The target is a bacterial hemerythrin domain-containing protein.

Target sequence: MDHPASEAKVVEVKRVTRLHCLTSDHHHALVLSRRIREVAARGRLDSALCADATRRYETELSPHFAVEEDELLPALRGGGRQDLVDRTLGEHAAIRASLAEAEAGDLRALEQFGVLLEAHVRFEEGELFPACEAIVGDEVLARVAHRAPKGKAPRY

Starting nanobody (numbered sequentially along the chain): QVQLVESGGGLVQPGGSLRLSCVDSRSISSLDFLNWYRQAPGKERELVAALYLGRITYYADSVKGRFTISRDNAKNTVYLQMRDLKPEDTAVYYCNLYDVDLGRDTPWGQGTQVTVSS

Structure prediction before any mutation:
């Protein structure tokens, strides 16, 4: 009658309340990136979509990157994961550069922005955030939760 | 498992140049992220340069202006041109490819040793 389920599976970790606002942003980013890639596949990228991507970057992605860069990455570097820090910074820089080129009129760079953004979200969810949950202290995670965008309506 | 093969390392004096090569038997795609990392003894592996989607480059601050990443599509080869080498560039250098659509990195190879010594 001894069932060890409570030892192996049961401890419910309140893991992601402190990171939930960041992972919530990822759904909206994926919707945007997939829309851009689908429109690109049909050859119909235009300046209106670029303007929408710019607006979403300014209101959603730029603050999201700032919280990661200011709070998570320094703690992760101190915890011995320079590789993840470097990858995050490189991908953020590439996303910024591709959008800047798209704003300057290169709509093929808008497709690259969509590709980069989708890959980056997968990296953050698959590798970066799990490492943060394992390594980054509760005080830093609490600051992330405080700084992350709050009370935002669902993205349309 | 077959990995990317790095070559071109060696012993060089400060101020010298080397060009590292990275060859993959698979075709390198326009959707790949191509990376050069290095690891000095007793230190963590660090990203020094990346080429995203065949166009967008990233360089670590420590190597900006001295290192250039590029690729030759016809040869399926990625290069790291290193100029004005310094003792702190001494490391084993590794290349890595991430396929965006498959969501996979290549395994780490053996790397190529660069030693900058007077």
């Amino acid at each position: 009658m001894d069932h060890p389920a409570s030892e192996a599976k049961v401890v419910e970790v309140k893991r992601v309340t402190r990171l939930h606002c960041l992972t919530s942003d990822h759904h909206h980013a994926l919707v945007l990136s997939r829309r851009i890639r689908e429109v690109a596949a049909r050859g119909r990228l235009d300046s209106a979509l670029c303007a929408d991507a710019t607006r979403r970057y300014e209101t959603e992605l730029s603050p999201h990157f700032a919280v990661e860069e200011d709070e998570l990455l320094p703690a992760l570097r101190g915890g011995g994961r320079q590789d993840l820090v470097d990858r995050t910074l490189g991908e953020h820089a590439a996303i910024r550069a591709s959008l800047a080129e798209a704003e300057a009129g290169d709509l093929r760079a808008l497709e690259q922005f969509g590709v980069l953004l989708e890959a980056h979200v997968r990296f953050e969810e698959g590798e970066l955030f799990p490492a943060c949950e394992a390594i980054v202290g509760d005080e830093v995670l609490a600051r992330v939760a405080h700084r992350a965008p709050k009370g935002k309506a669902p993205r349309y | 498992q077959v990995q990317l093969v790095e070559s071109g390392g060696g012993l060089v004096q400060p101020g010298g140049s080397l060009r590292l090569s990275c060859v993959d038997s698979r075709s390198i795609s326009s959707l790949d992220f191509l990376n050069w990392y290095r690891q000095a003894p007793g230190k963590e592996r660090e990203l020094v340069a990346a080429l995203y989607l065949g166009r967008i480059t990233y360089y670590a601050d420590s190597v900006k202006g001295r290192f250039t990443i590029s690729r030759d599509n016809a040869k399926n080869t990625v290069y790291l041109q290193m100029r004005d080498l310094k003792p702190e560039d001494t490391a084993v250098y590794y290349c890595n490819l991430y396929d965006v659509d498959l969501g996979r990195d290549t395994p780490w190879g053996q790397g190529t040793q660069v030693t900058v010594s007077s």

None of these binders has been made or tested, so every structure and binding effect is a computed prediction.

## Trial 1

Problem: What happens when the starting binder takes Y to F at position 52, in CDR2, and V to P at position 100, in CDR3?

Solution: Computed binding goes down sharply. Binder Y52 originally rests against target G90, A94 and L116, while binder V100 meets target V115 and A119 and makes a backbone hydrogen bond to R122. The variant cannot be placed reliably on the target, and neither mutation can be blamed individually. The starting design remains the running best.

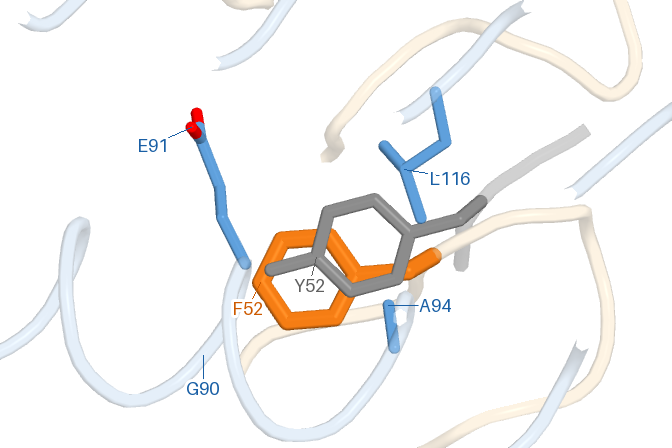
Y to F at position 52, with the old side chain gray, the new one orange, and target G90, E91, A94 and L116 blue. Here and below, any dashes link polar atoms that lie close in one sampled model; the text counts only contacts that most of the models share.

## Trial 2

Problem: How does I to F at position 56, in CDR2, affect the running best?

Solution: The modelled interaction gets much stronger. Binder I56 lies against target A94 and S98; F56 keeps these and adds A97, Q112 and L116. The broad ring probably covers this largely nonpolar helical surface more fully. Elsewhere, binder Y98 gains contact with target F123, while the hydrogen bonds from binder E44 and L47 to target Q82 and D86 disappear. This variant becomes the running best.

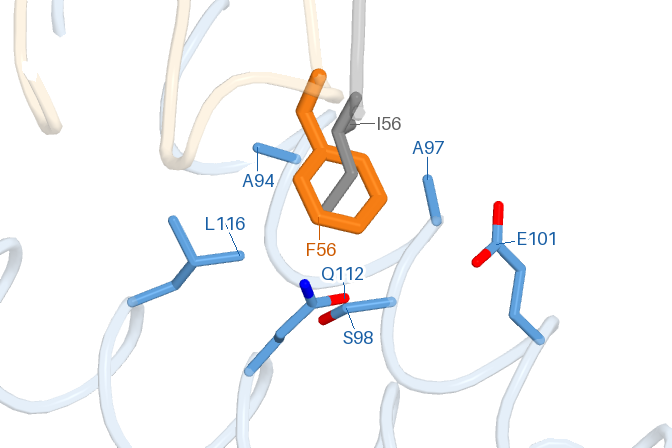
I to F at position 56, with target A94, A97, S98, Q112 and L116.

## Trial 3

Problem: What follows from Y to F at position 52 together with L to E at position 102, in CDR3?

Solution: Predicted affinity is far lower. In the running best, binder Y52 touches target E91, A94 and L116, whereas F52 no longer reaches A94. Binder position 102 makes no lasting contact as either residue. That casts suspicion on position 52, though the pair cannot establish it. Both mutations are dropped.

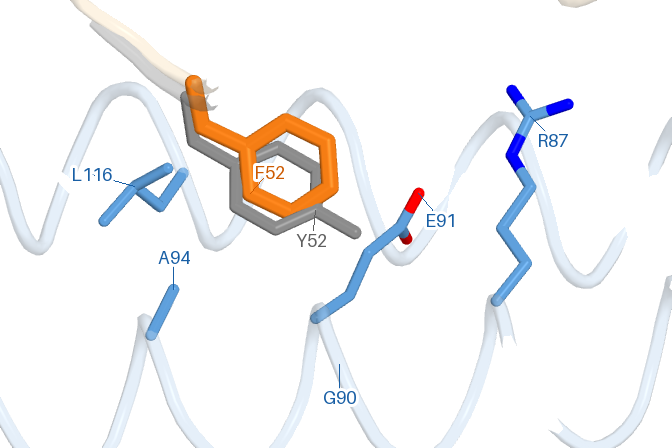
Y to F at position 52, near target E91, A94 and L116.

## Trial 4

Problem: What does Y to F at position 52 do by itself?

Solution: It is predicted to impair binding severely. Binder F52 retains target E91, A94 and L116 and even adds G90, so the contacts do not explain the loss. Tyrosine's hydroxyl is the only chemical difference, which suggests that it matters, perhaps by suiting the polar surroundings of target E91. Y52 stays.

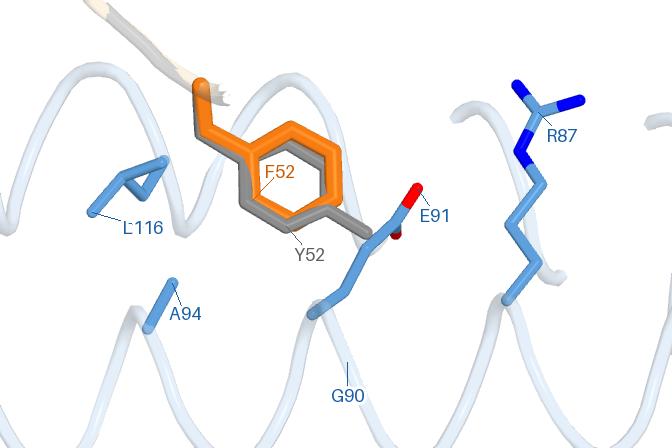
Y to F at position 52, beside target G90, E91, A94 and L116.

## Trial 5

Problem: How does the running best respond to F to K at position 33, in CDR1?

Solution: The modelled interaction gets much weaker. Binder F33 sits against target V115 and A119, and with K33 no dependable binding pose emerges. A charged amine is probably costly to bury against such nonpolar side chains. F33 is retained.

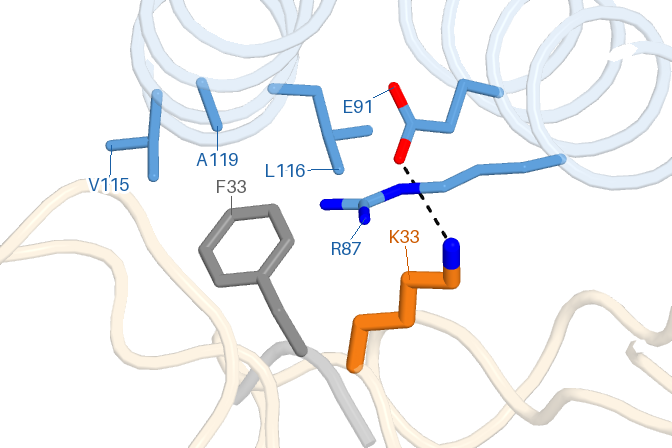
F to K at position 33, with target V115, L116 and A119.

## Trial 6

Problem: What is the effect of Y to R at position 52?

Solution: Computed binding drops steeply. Arginine could in principle pair with target E91, but binder Y52 also covers target A94 and L116, and the variant's placement is too uncertain to assign contacts. Since phenylalanine also fares poorly, the site seems to favor tyrosine's combination of ring and hydroxyl. The running best is unchanged.

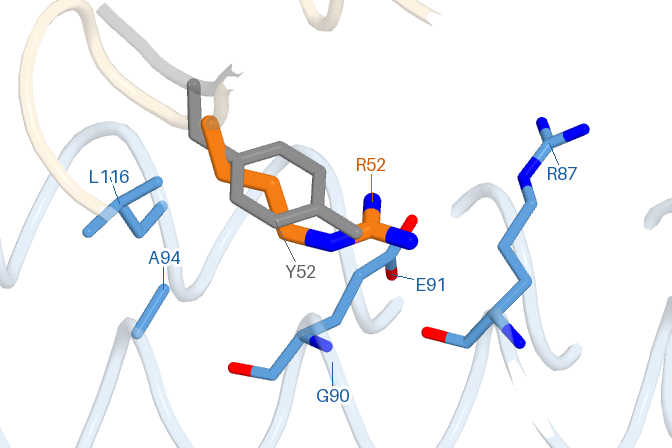
Y to R at position 52, laid onto the earlier design's pose, with target E91, A94 and L116.

## Trial 7

Problem: What comes of L to Y at position 53, in CDR2?

Solution: This mutation is expected to hurt. Binder Y53 meets the same target residues as leucine: Q112, V115 and L116. However, binder F56 loses target L116 while gaining E101, and binder Y98 leaves target F123. The bulkier side chain may disturb the packing around it. L53 is kept.

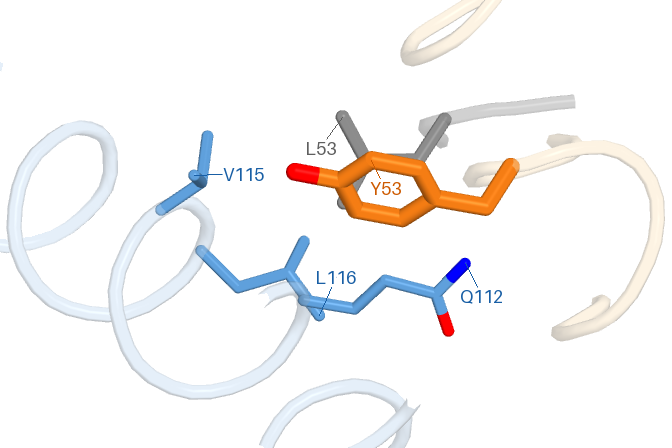
L to Y at position 53, against target Q112, V115 and L116.

## Trial 8

Problem: How does F to M at position 33 fare alongside R to K at position 104, in CDR3?

Solution: Predicted affinity is about the same. Binder M33 trades phenylalanine's contacts with target V115 and A119 for L116. Binder R104 only grazes target E127, and K104 has no consistent partner. Methionine, sizeable and nonpolar, plausibly stands in for the ring, although it is not tried alone. Neither mutation is carried forward.

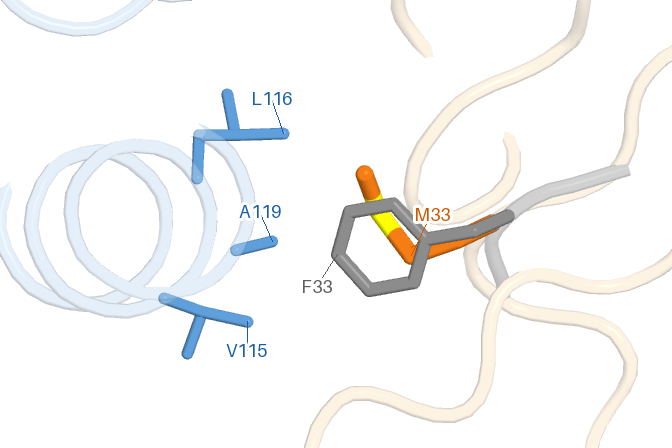
F to M at position 33, near target V115, L116 and A119.

## Trial 9

Problem: What results from S to E at position 30, in CDR1, with D to R at position 99, in CDR3?

Solution: The pair is predicted to improve binding. Binder S30 has no regular partner, but the longer, negative E30 forms a salt bridge with target R108. Binder position 99 holds no stable contact before or after. Binder E44 and L47 also regain their hydrogen bonds, while binder Y98 loses target F123. The salt bridge is a plausible cause, but neither mutation is isolated. Both join the running best.

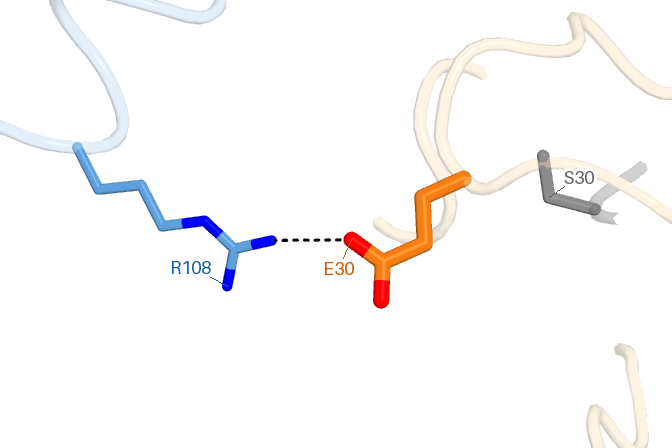
S to E at position 30, with the old binder laid onto the new pose, beside target R108.

## Trial 10

Problem: What happens with F to T at position 56 and Y to R at position 98, in CDR3?

Solution: Computed binding goes down a long way. Binder T56 touches only target A94, giving up A97, S98, Q112 and L116. Binder Y98 just brushes target R87; R98 gains a salt bridge with target E91 but brings its positive charge close to R87. Lost packing and repulsion may both contribute. The pair is discarded.

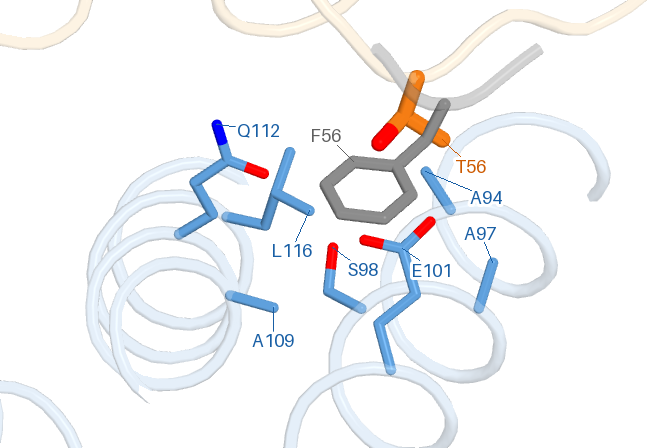
F to T at position 56, with target A94, A97, S98, Q112 and L116.

## Trial 11

Problem: How does L to P at position 31, in CDR1, affect the running best?

Solution: The modelled interaction is essentially unchanged. Binder L31 only skims target V115, and P31 makes no persistent contact. There seems to be little to lose here, and the loop apparently tolerates proline's rigidity. The running best keeps L31.

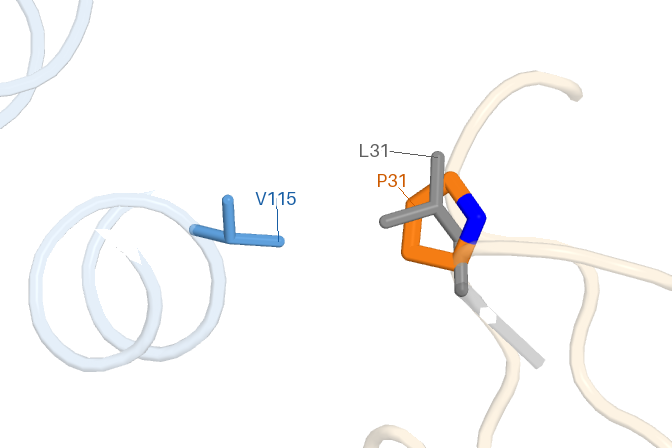
L to P at position 31, near target V115.

## Trial 12

Problem: What does F to V at position 33 do?

Solution: It is expected to hurt considerably. Binder F33 now lies against target L116 and A119, while V33 keeps no steady hold on the target. Binder E44 also loses target G80 and Q82, and the salt bridge from binder D105 to target R87 breaks. Valine is nonpolar but probably too short to fill the site. F33 stays.

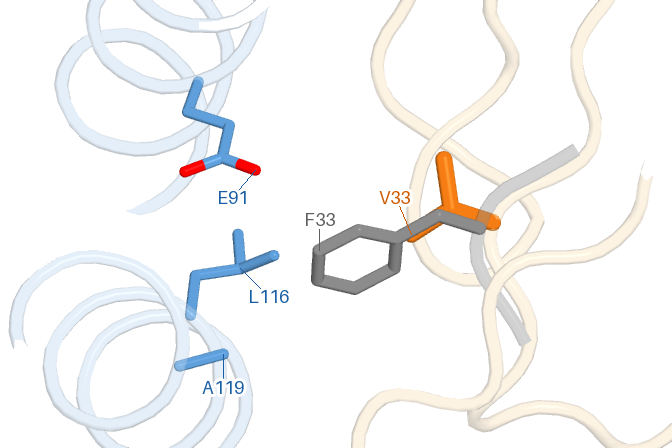
F to V at position 33, with target L116 and A119.

## Trial 13

Problem: What follows from F to Y at position 33 combined with F to I at position 56?

Solution: Predicted affinity is much lower. Binder Y33 keeps target L116 but exchanges A119 for E91. Binder I56 reaches only target A94 and A97, and the framework hydrogen bonds to target Q82 and D86 are lost. Undoing the gain of trial 2 could account for much of this, so the effect of Y33 remains uncertain. Neither mutation is kept.

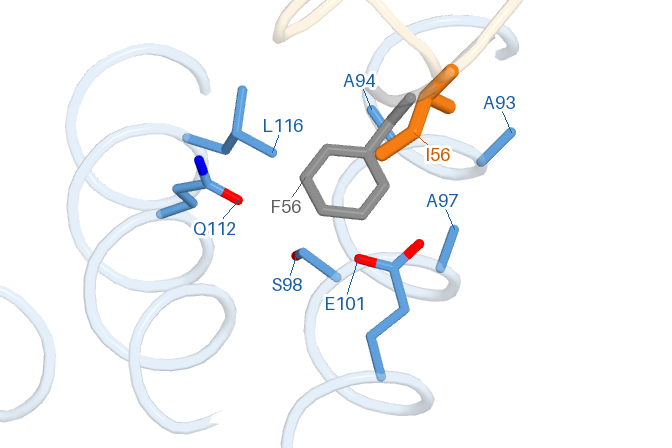
F to I at position 56, among target A94, A97, S98, Q112 and L116.

## Trial 14

Problem: How does the binder fare with F to S at position 33 and R to K at position 55, in CDR2?

Solution: The modelled interaction gets far weaker. Binder K55 preserves arginine's salt bridges with target E101 and D106 and its hydrogen bond to Q112. Binder S33, small and polar, loses target A119 and scarcely reaches L116. Position 33 is therefore the likelier cause, though the mutations are not separated. The running best stands.

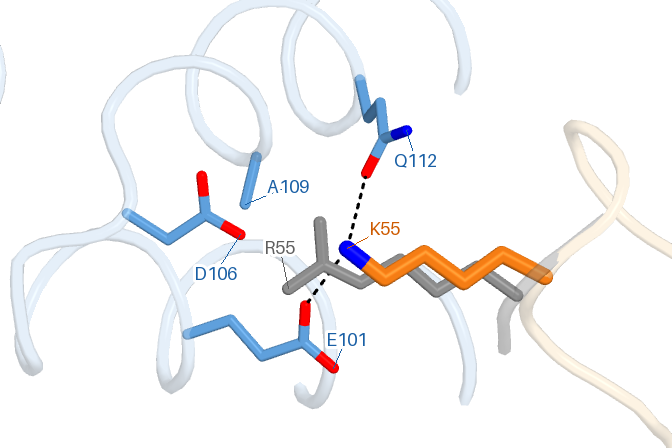
R to K at position 55, with target E101, D106 and Q112.

## Trial 15

Problem: What is the effect of F to W at position 33 with Y to E at position 58, in CDR2?

Solution: Together they are predicted to impair binding greatly. In the running best, binder F33 contacts target L116 and A119, and binder Y58 covers target L89 and G90. The variant yields no trustworthy pose. Tryptophan may be too bulky, or glutamate may suit the nonpolar patch poorly. Both mutations are left out.

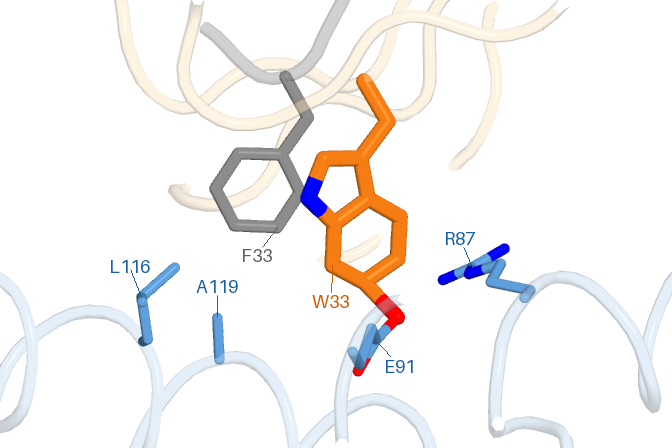
F to W at position 33, near target E91, L116 and A119.

## The resulting design

The overall best comes from trial 9 and carries S to E at position 30, I to F at position 56 and D to R at position 99. Its predicted affinity is far higher than that of the starting design, and its interface is modelled with confidence.

Final sequence: QVQLVESGGGLVQPGGSLRLSCVDSRSISELDFLNWYRQAPGKERELVAALYLGRFTYYADSVKGRFTISRDNAKNTVYLQMRDLKPEDTAVYYCNLYRVDLGRDTPWGQGTQVTVSS

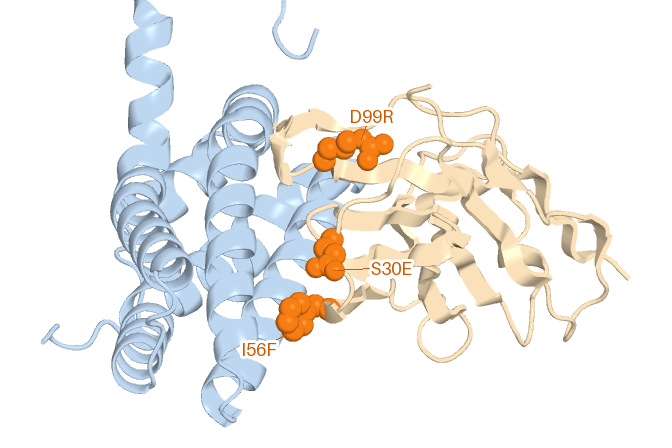
The final complex, with the target pale blue, the binder pale orange and the side chains that differ from the start as orange spheres.

## What the target wants

The predictions favor close packing against the target's helices, chiefly around A94 and L116. In the binder, this calls for phenylalanine's broad ring at position 56, tyrosine at 52 and leucine rather than tyrosine at 53. Position 33 appears to need a sizeable nonpolar side chain, with phenylalanine retained and methionine seemingly tolerated. Binder Y58 extends the packing to target L89 and G90.

Around this core, the modelled interface pairs opposite charges: binder E30 with target R108, binder R55 with target E101 and D106, and binder D105 with target R87. Binder framework residues E44 and L47 add hydrogen bonds to target Q82 and D86.

The predictions argue against removing the hydroxyl or introducing arginine at binder position 52, placing a short or charged side chain at 33, and shrinking the side chain at 56.